# Redesigning a Minibinder Against DinB

The surface that this binder covers on DinB, a damage-inducible protein from Bacteroidota, combines an exposed helix face with the loops around it. Aromatic and aliphatic side chains lie there among several lysines and an arginine. The binder is a helical miniprotein of 89 residues.

Target sequence: MNIKADIIYSWNQNNKVTLYLLDNIEEDWLPTKLNDKGRSIGEQFVHINNIRSFWINKVGEKIDLKINKKYANKKSQLIEALQESSQKMRDTLYELFEQESIKGYKPHPTAFFAQMIAHESHHRGQIMTIIARNDLKISKSVNFGLWSWNNK

Starting binder sequence: SLIEKFIKKMKGFAEYLADFIDELDEEDDDYDEDVYMAYFSVLDAIAGIKYALKNMPLTPEERKILEELLKEYEAFKKRLEEKIAKILQ

Modelled complex:
């Protein structure tokens, strides 16, 4: 069993699920909010990316992966950012399993991985709630496709 | 070495934090979350640096670098605490 390879595969599948969701969202839906407060759909994807950026810079090596919220309504920019931050997260996760740590600093590698997965799943759920609340007509298959990790 | 890798990470994260904190915008819906996320990450860094200074075999140069980093992270901590105090008003 190779835990590092399994973690990397699972991270890649997580990113494919995030991009799958974005692929099924029309660009003119990106400004939509649940009501008059909180993140829009597009801002949720910006947030997903920028949280990846923060944690990569904390636990890995410095790299500027943030995107500005002004790109929240630009589907191609969101896709590009998520592809880049996913690649750097993959490298970061790999290195976490290789490195020794000073007591109290290095995050537990599998707990860090689980945190990143949980965070993105949480925000994907919030995006689906915005879609449902505003009656946006997303393909019905998406309700199940978000859970079809092995087929992406 | 372990300490050399730690120093490299602390320097990189400090550079990232300087920009991150400078770019915080009170009008941003994410402001409170970003302030707290940065704050707790700074506390983690301070704890790691203090551990290294107290417990690890350091060259004089390594000790000097870590002491300078500690001052830098303590300054971040103070800036973030001021922002938290305003949030809690």
């Amino acid at each position: 069993m190779n835990i590092k390879a399994d973690i990397i595969y699972s991270w890649n599948q997580n990113n494919k699920v995030t991009l799958y969701l974005l692929d099924n969202i029309e660009e003119d839906w990106l400004p939509t909010k649940l009501n008059d407060k909180g993140r829009s759909i597009g801002e949720q994807f910006v947030h997903i990316n920028n949280i990846r950026s923060f944690w990569i810079n904390k636990v890995g090596e410095k790299i500027d992966l943030k995107i500005n919220k002004k790109y929240a309504n630009k589907k191609s920019q969101l896709i590009e950012a998520l592809q880049e931050s996913s690649q750097k997260m993959r490298d970061t996760l790999y290195e976490l399993f290789e490195q020794e740590s000073i007591k109290g600093y290095k995050p537990h590698p599998t707990a860090f991985f689980a945190q990143m997965i949980a965070h993105e799943s949480h925000h994907r759920g919030q995006i689906m709630t915005i879609i449902a609340r505003n009656d946006l007509k997303i393909s019905k298959s998406v309700n199940f496709g978000l859970w079809s990790w092995n087929n992406k | 070495s372990l300490i050399e890798k730690f120093i490299k990470k602390m320097k990189g994260f400090a550079e990232y934090l300087a920009d991150f904190i400078d770019e915080l915008d009170e009008e941003d819906d994410d402001y409170d979350e970003d302030v707290y996320m940065a704050y707790f990450s700074v506390l983690d860094a301070i704890a790691g640096i203090k551990y290294a200074l107290k417990n690890m075999p350091l060259t004089p140069e390594e000790r000097k670098i870590l002491e300078e980093l500690l001052k830098e992270y303590e300054a971040f901590k103070k800036r973030l605490e001021e922002k938290i105090a305003k949030i809690l008003q």

Every structure and effect on binding described here is computed by a predictive model, not measured.

The target's helix presents I51, F54, N57 and K58, while its loops contribute R39, K62, K66, K69, I102 and Y105. From here on, target residues are labelled as such, and all others belong to the binder. Each round mutates the parent sequence, the best design so far, and its mutations are carried forward only if the prediction improves.

## Round 1: F13Q/D44F

F13 rests against target F54, N57 and K58, and D44 forms a salt bridge with target K58. If F13Q/D44F is made, predicted binding is far poorer.

Q13 hydrogen bonds to target K58, and F44 lies against target K58, Y105 and P107. These contacts apparently cannot replace the ring at 13, the charge at 44, or both.

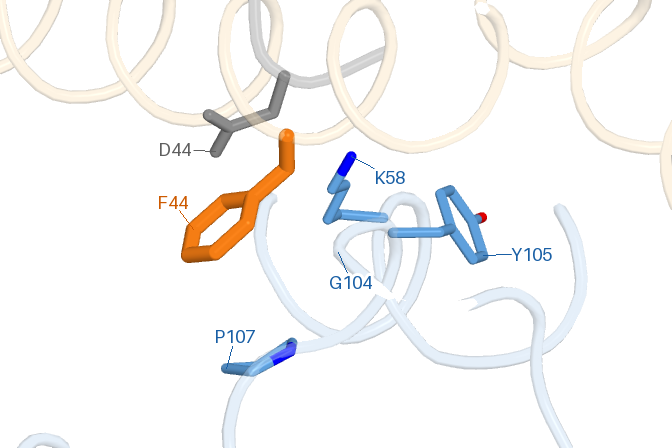
D44F beside target K58, Y105 and P107, with the old side chain gray, the new one orange and target residues blue. Dashes in these pictures mark polar contacts in a single prediction; only those that persist from model to model count as bonds in the text.

## Round 2: M10L/E62Q/E74Q

M10 touches target Y105, while E62 and E74, on the binder's third helix, have no lasting target contact. Put simply, M10L/E62Q/E74Q is predicted to make the binder stick about as tightly as before.

L10 still reaches target Y105, and neither glutamine engages the target, so the interface probably changes little.

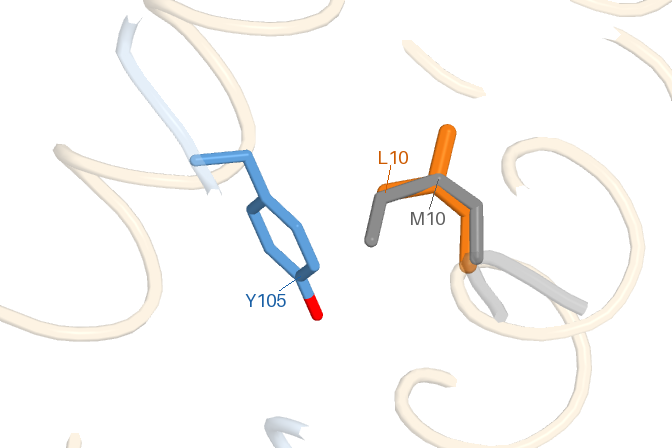
M10L beside target Y105.

## Round 3: K9M/M56W

K9 hydrogen bonds to target Q99 and the backbone of target V59, and M56, in a loop, touches target I102. Seemingly, the K9M/M56W variant's modelled affinity is lower than that of the parent sequence.

M9 contacts target V59 and Y105. W56 meets target I102 and Y105 and hydrogen bonds to the backbone of target K103, but F6 and Y51 lose target I102. The bulky indole may displace its neighbours, although neither mutation is tested alone.

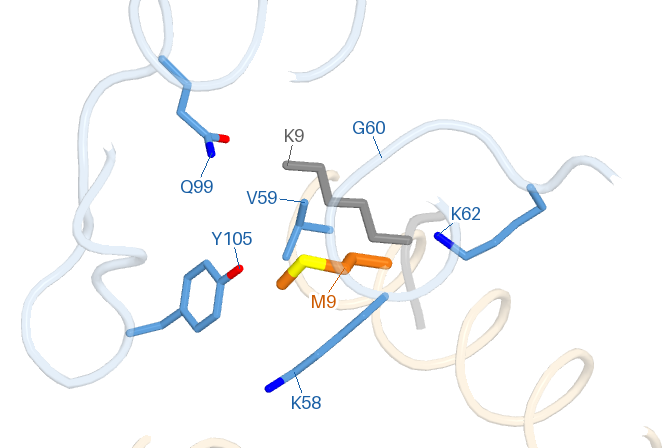
K9M among target V59, Q99 and Y105.

## Round 4: F13D/E33Q

F13 covers target F54, N57 and K58, and E33 pairs with target R39. On evaluation, F13D/E33Q is expected to bind far more weakly than the parent sequence.

D13 instead hydrogen bonds to target Y105, and Q33 to target H47. As in round 1, an aromatic contact and a salt bridge disappear together, and either loss could be responsible.

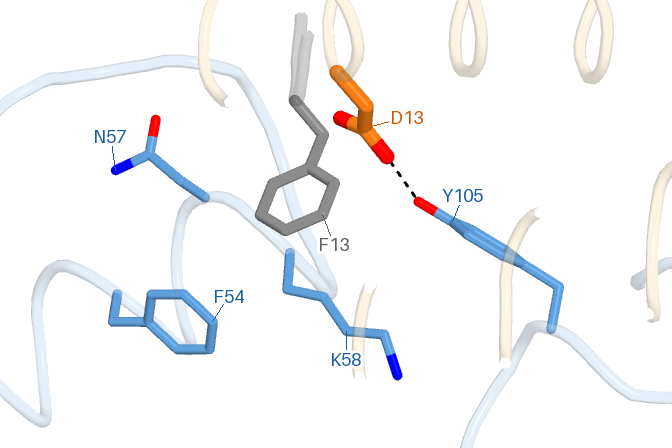
F13D with target F54, N57, K58 and Y105.

## Round 5: F6Y/E15P

On the binder's first helix, F6 contacts target I102 and Y105, and E15 leans on target K62. Against the parent sequence, F6Y/E15P is predicted to give a poorer binder.

Y6 keeps its partners, but P15 only grazes target K62, and D44 loses its salt bridge. Proline lacks a backbone amide hydrogen and may distort the helix, though the added hydroxyl at 6 could also contribute.

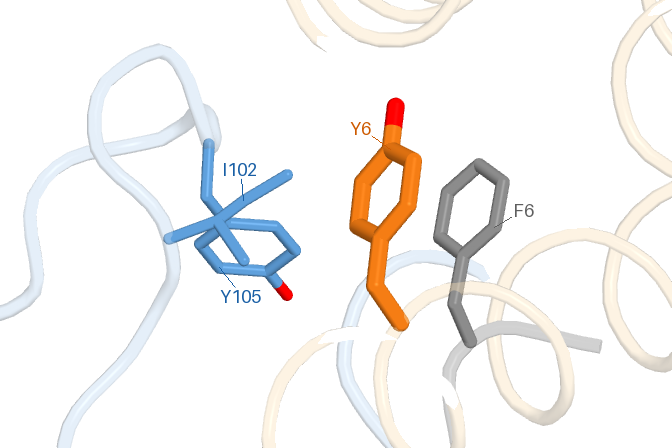
F6Y beside target I102 and Y105.

## Round 6: F20R/D30P/D44L

F20 touches target F54, D30 forms salt bridges with target R39 and K69, and D44 pairs with target K58. In the F20R/D30P/D44L variant, predicted recognition of the target is far poorer than in the parent sequence.

The binder cannot be placed reliably, so its new contacts are unknown. Removing acids and adding an arginine plausibly clashes with this basic surface.

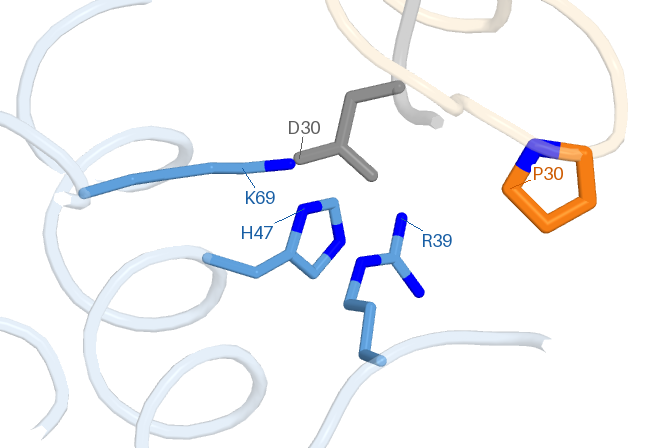
D30P, with the variant laid onto the earlier design's pose, near target R39, H47 and K69.

## Round 7: F20Y/E23D

F20 lies against target F54, and E23 forms a salt bridge with target K66. If F20Y/E23D is made, binding is expected to be comparable.

Y20 and D23 keep these interactions, probably because the ring and the negative charge both survive.

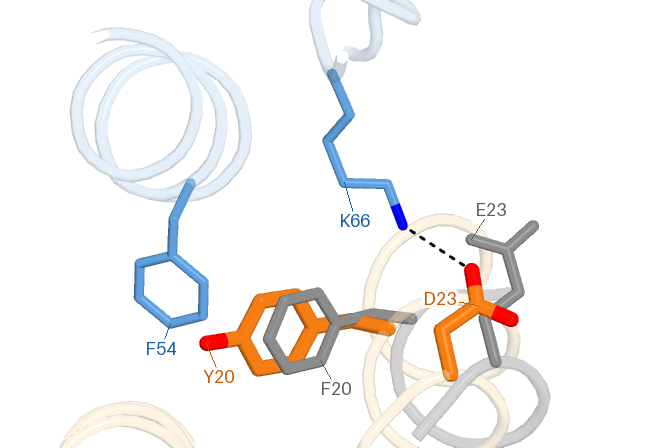
F20Y/E23D with target F54 and K66.

## Round 8: L17E/E23D

L17 only brushes target F54, while E23 pairs with target K66. Put simply, L17E/E23D is predicted to make the binder stick less tightly.

E17 remains marginal to the interface, and this time D23 has no stable partner. Since E23D is tolerated in round 7, suspicion falls on L17E, which may disturb the binder's own hydrophobic packing.

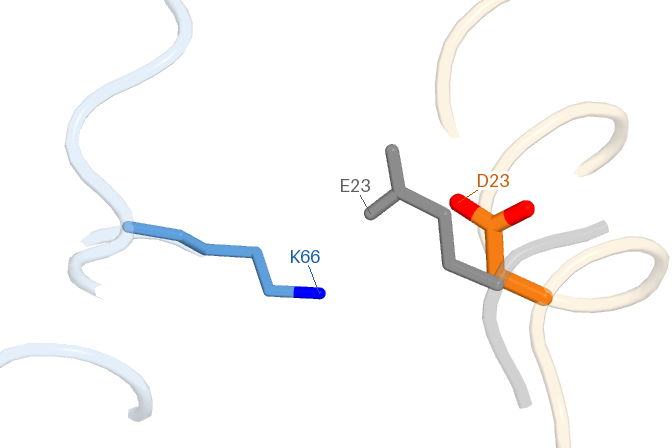
E23D near target K66.

## Round 9: K8R/F13Y

K8 scarcely reaches target E61, whereas F13 sits on target F54, N57 and K58. Seemingly, the K8R/F13Y variant's computed affinity is about the same as that of the parent sequence.

R8 makes no persistent contact, and Y13 retains target N57 and K58 but not target F54. Set beside the glutamine and aspartate variants, this suggests that position 13 benefits from an aromatic ring.

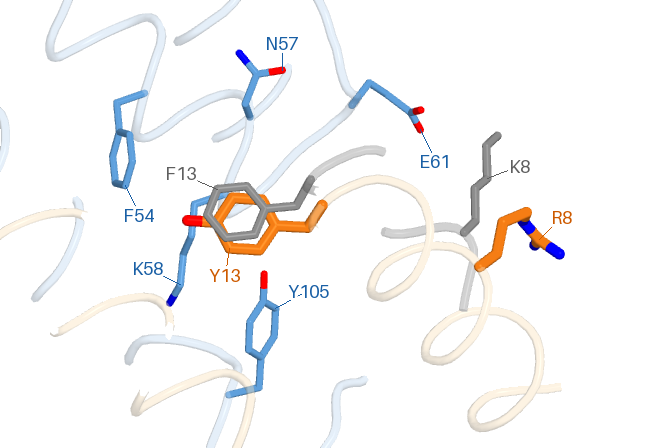
K8R/F13Y with target F54, N57, K58 and E61.

## Round 10: E33W/D44R

E33 and D44, on the binder's second helix, form salt bridges with target R39 and K58, respectively. When evaluated, E33W/D44R is predicted to bind far more weakly than the parent sequence.

W33 settles against target I51, and R44 brings a positive charge close to target K58. Lost attraction and added repulsion probably outweigh the new packing.

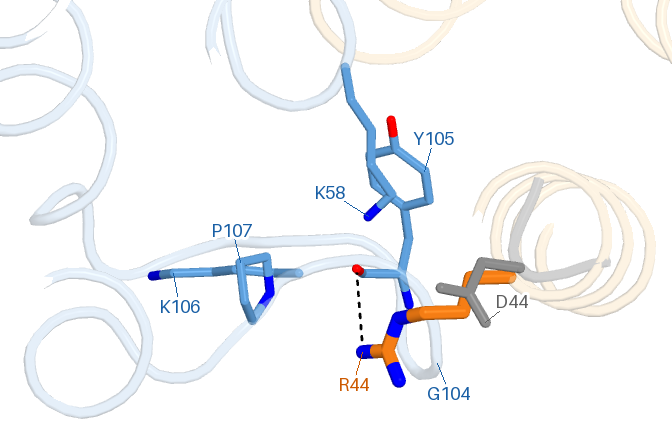
D44R near target K58, Y105 and K106.

## Round 11: M10L/Y16S/A52V

M10 touches target Y105, and A52 grazes target I102. Y16 hydrogen bonds to target S53 and rests on target F54 and N57. Against the parent sequence, M10L/Y16S/A52V is predicted to leave binding essentially unchanged.

L10 loses its contact, S16 keeps only target N57, and V52 now sits against target I102. Either the ring at 16 is dispensable or gains elsewhere offset its loss.

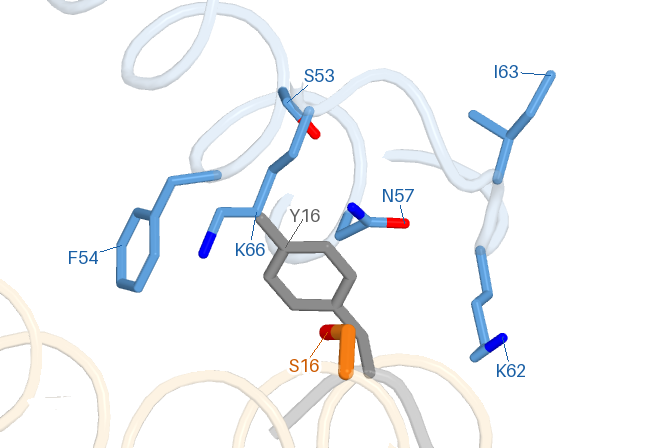
Y16S beside target S53, F54 and N57.

## Round 12: M37V/S41L/Y51D

M37 contacts target I51 and F54, S41 contacts target F54 and K58, and Y51 contacts target I102 and K103. In the M37V/S41L/Y51D variant, modelled recognition is far poorer than in the parent sequence.

No dependable arrangement of the complex emerges. Valine may be too short at 37, or leucine too large at 41, but their effects cannot be separated from that of Y51D.

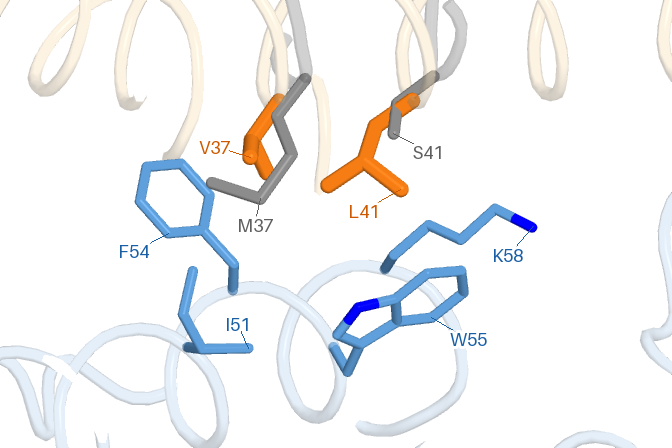
M37V/S41L with target I51, F54, W55 and K58.

## Round 13: M10H/D30Q/M56W

M10 touches target Y105, D30 pairs with target R39 and K69, and M56 touches target I102. If M10H/D30Q/M56W is made, binding is predicted to be poorer.

H10 disengages, and Q30 hydrogen bonds to target R39 in place of the salt bridges. W56 repeats its round 3 contacts, with F6 and Y51 again losing target I102. Crowding and lost charge may both contribute.

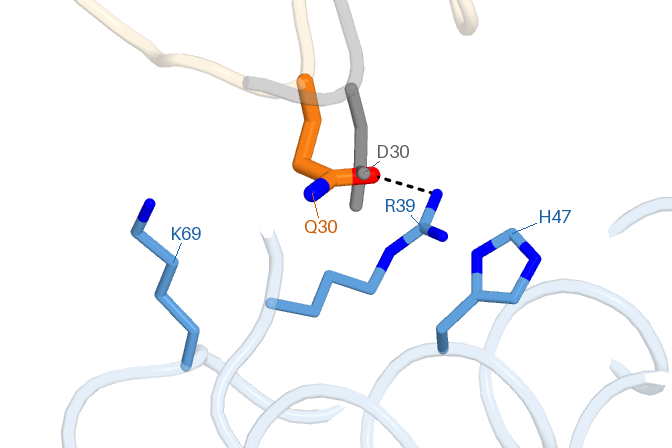
D30Q near target R39, H47 and K69.

## Round 14: E33K/M37F

E33 pairs with target R39, and M37 lies against target I51 and F54. Put simply, E33K/M37F is expected to make the binder stick far less tightly.

The modelled placement is too uncertain to assign contacts. Lysine could repel target R39, and a rigid ring may not fit where flexible methionine does.

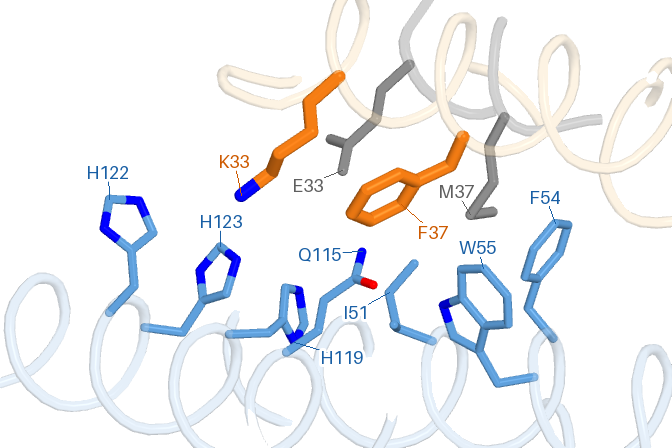
E33K/M37F with target I51, F54, W55 and nearby histidines.

## Round 15: L2R/L17R/Y51W

L2 contacts target E100, S101 and I102, L17 brushes target F54, and Y51 rests on target I102 and K103. Seemingly, the L2R/L17R/Y51W variant's predicted affinity is far lower than that of the parent sequence.

R2 gains a salt bridge with target E100, R17 leans on target F54, and W51 keeps the tyrosine's partners. These contacts do not explain the decline. As in round 8, a charge at 17 might unsettle the binder's fold.

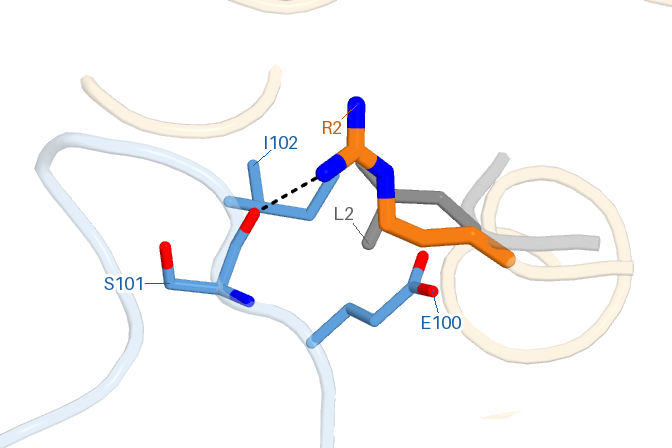
L2R beside target E100, S101 and I102.

## Round 16: K9I/A45Y

K9 hydrogen bonds to target Q99 and the backbone of target V59, while A45 hardly reaches target Y105. On evaluation, K9I/A45Y is predicted to bind more strongly, and it becomes the new parent sequence.

I9 nestles against target V59, G60 and Y105. Y45 lies along target K58 and hydrogen bonds to its backbone, and S41 gains a hydrogen bond to the same lysine. Nonpolar packing at 9 and fuller enclosure of that lysine may each help.

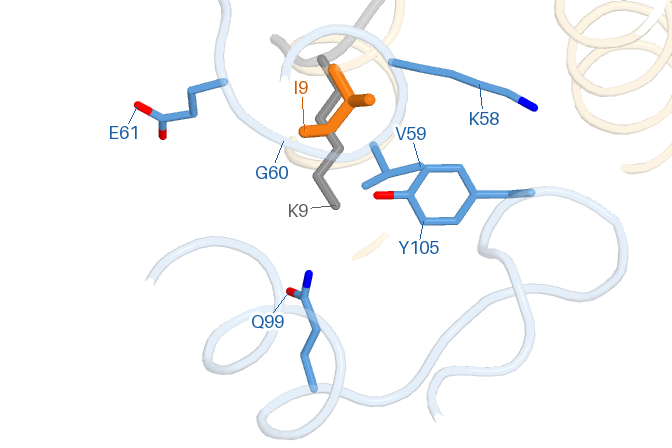
K9I among target V59, G60, Q99 and Y105.

## Round 17: D19E/Y51D/M56E

In the new parent sequence, D19 has no stable target partner, Y51 touches target K103, and M56 touches target I102. Against this parent, D19E/Y51D/M56E is predicted to give a better binder, and all three mutations are carried forward.

The longer E19 reaches target K62 to form a salt bridge, D51 hydrogen bonds to the backbone of target G104, and E56 stays against target I102. Extra negative charge may also suit these lysine-rich loops. Y51D's presence here suggests that the decline in round 12 owes more to M37V/S41L, although the parent differs.

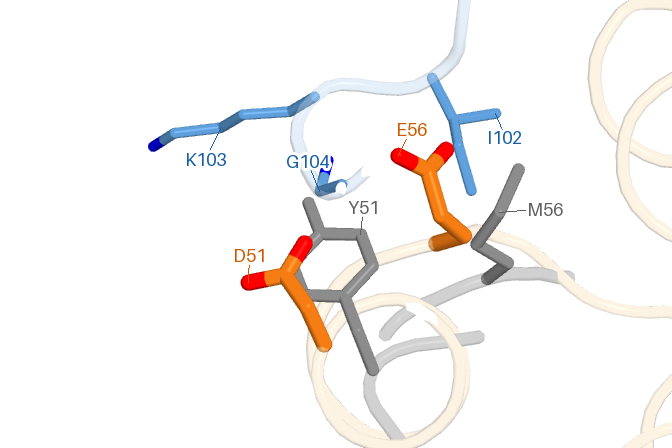
Y51D/M56E beside target I102, K103 and G104.

## Round 18: D30L/S41T

D30 pairs with target R39 and K69, while S41 fits against target F54 and K58 and hydrogen bonds to the latter. In the D30L/S41T variant, predicted recognition is far poorer, so the parent sequence stands.

L30 touches target R39 and H47 without charge pairing, and T41 keeps only its packing against target K58. E33 and D44 also lose their salt bridges, suggesting that the lost charge, the added methyl group or both shift the binder's second helix.

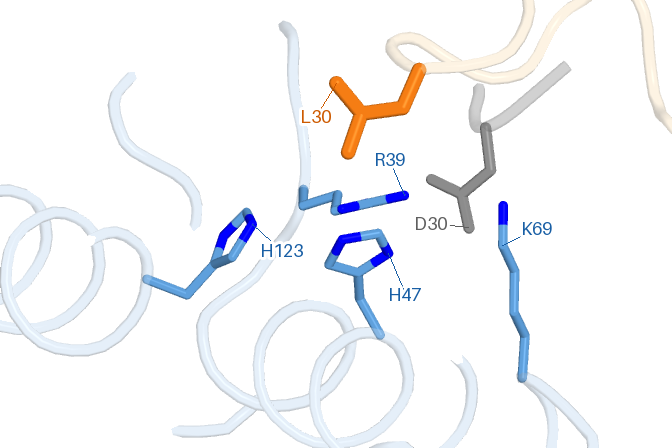
D30L near target R39, H47 and K69.

## The resulting design

The best design is K9I/D19E/A45Y/Y51D/M56E, from rounds 16 and 17. It is predicted to bind far better than the starting design, and its interface is modelled with confidence.

Final binder sequence: SLIEKFIKIMKGFAEYLAEFIDELDEEDDDYDEDVYMAYFSVLDYIAGIKDALKNEPLTPEERKILEELLKEYEAFKKRLEEKIAKILQ

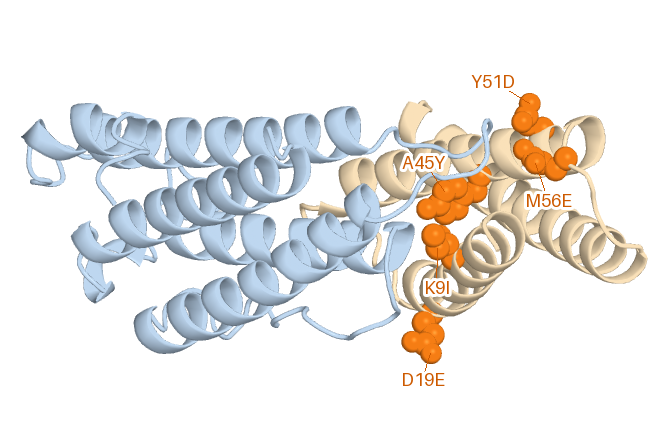
The whole final complex, with the target pale blue, the binder pale orange and side chains that differ from the start as orange spheres.

## What DinB wants from a binder

The predictions favor a hydrophobic contact surface bordered by acids. F13, Y16, F20 and M37 gather around target F54, while I3, F6, I9 and M10 cover the region of target V59, I102 and Y105. Tyrosine is tolerated at 13 and 20, and positions 10 and 16 allow some latitude.

Acids are favored at 30, 33 and 44, facing target R39, K69 and K58. Every variant that removes one fares worse, though always alongside other mutations. A small serine at 41 and a tyrosine at 45 complete the surroundings of target K58. E19 pairs with target K62, D51 meets the backbone of target G104, and E56 rests on target I102. The predicted gains belong to the groups K9I/A45Y and D19E/Y51D/M56E, with no single member isolated.

With the same caution, the predictions favor avoiding nonaromatic polar residues at 13, proline at 15, charge at 17, positive charge at 20, 33 or 44, valine or phenylalanine at 37, added bulk at 41 and tryptophan at 56. New contacts appear most useful when they leave the central packing and the second helix's salt bridges intact.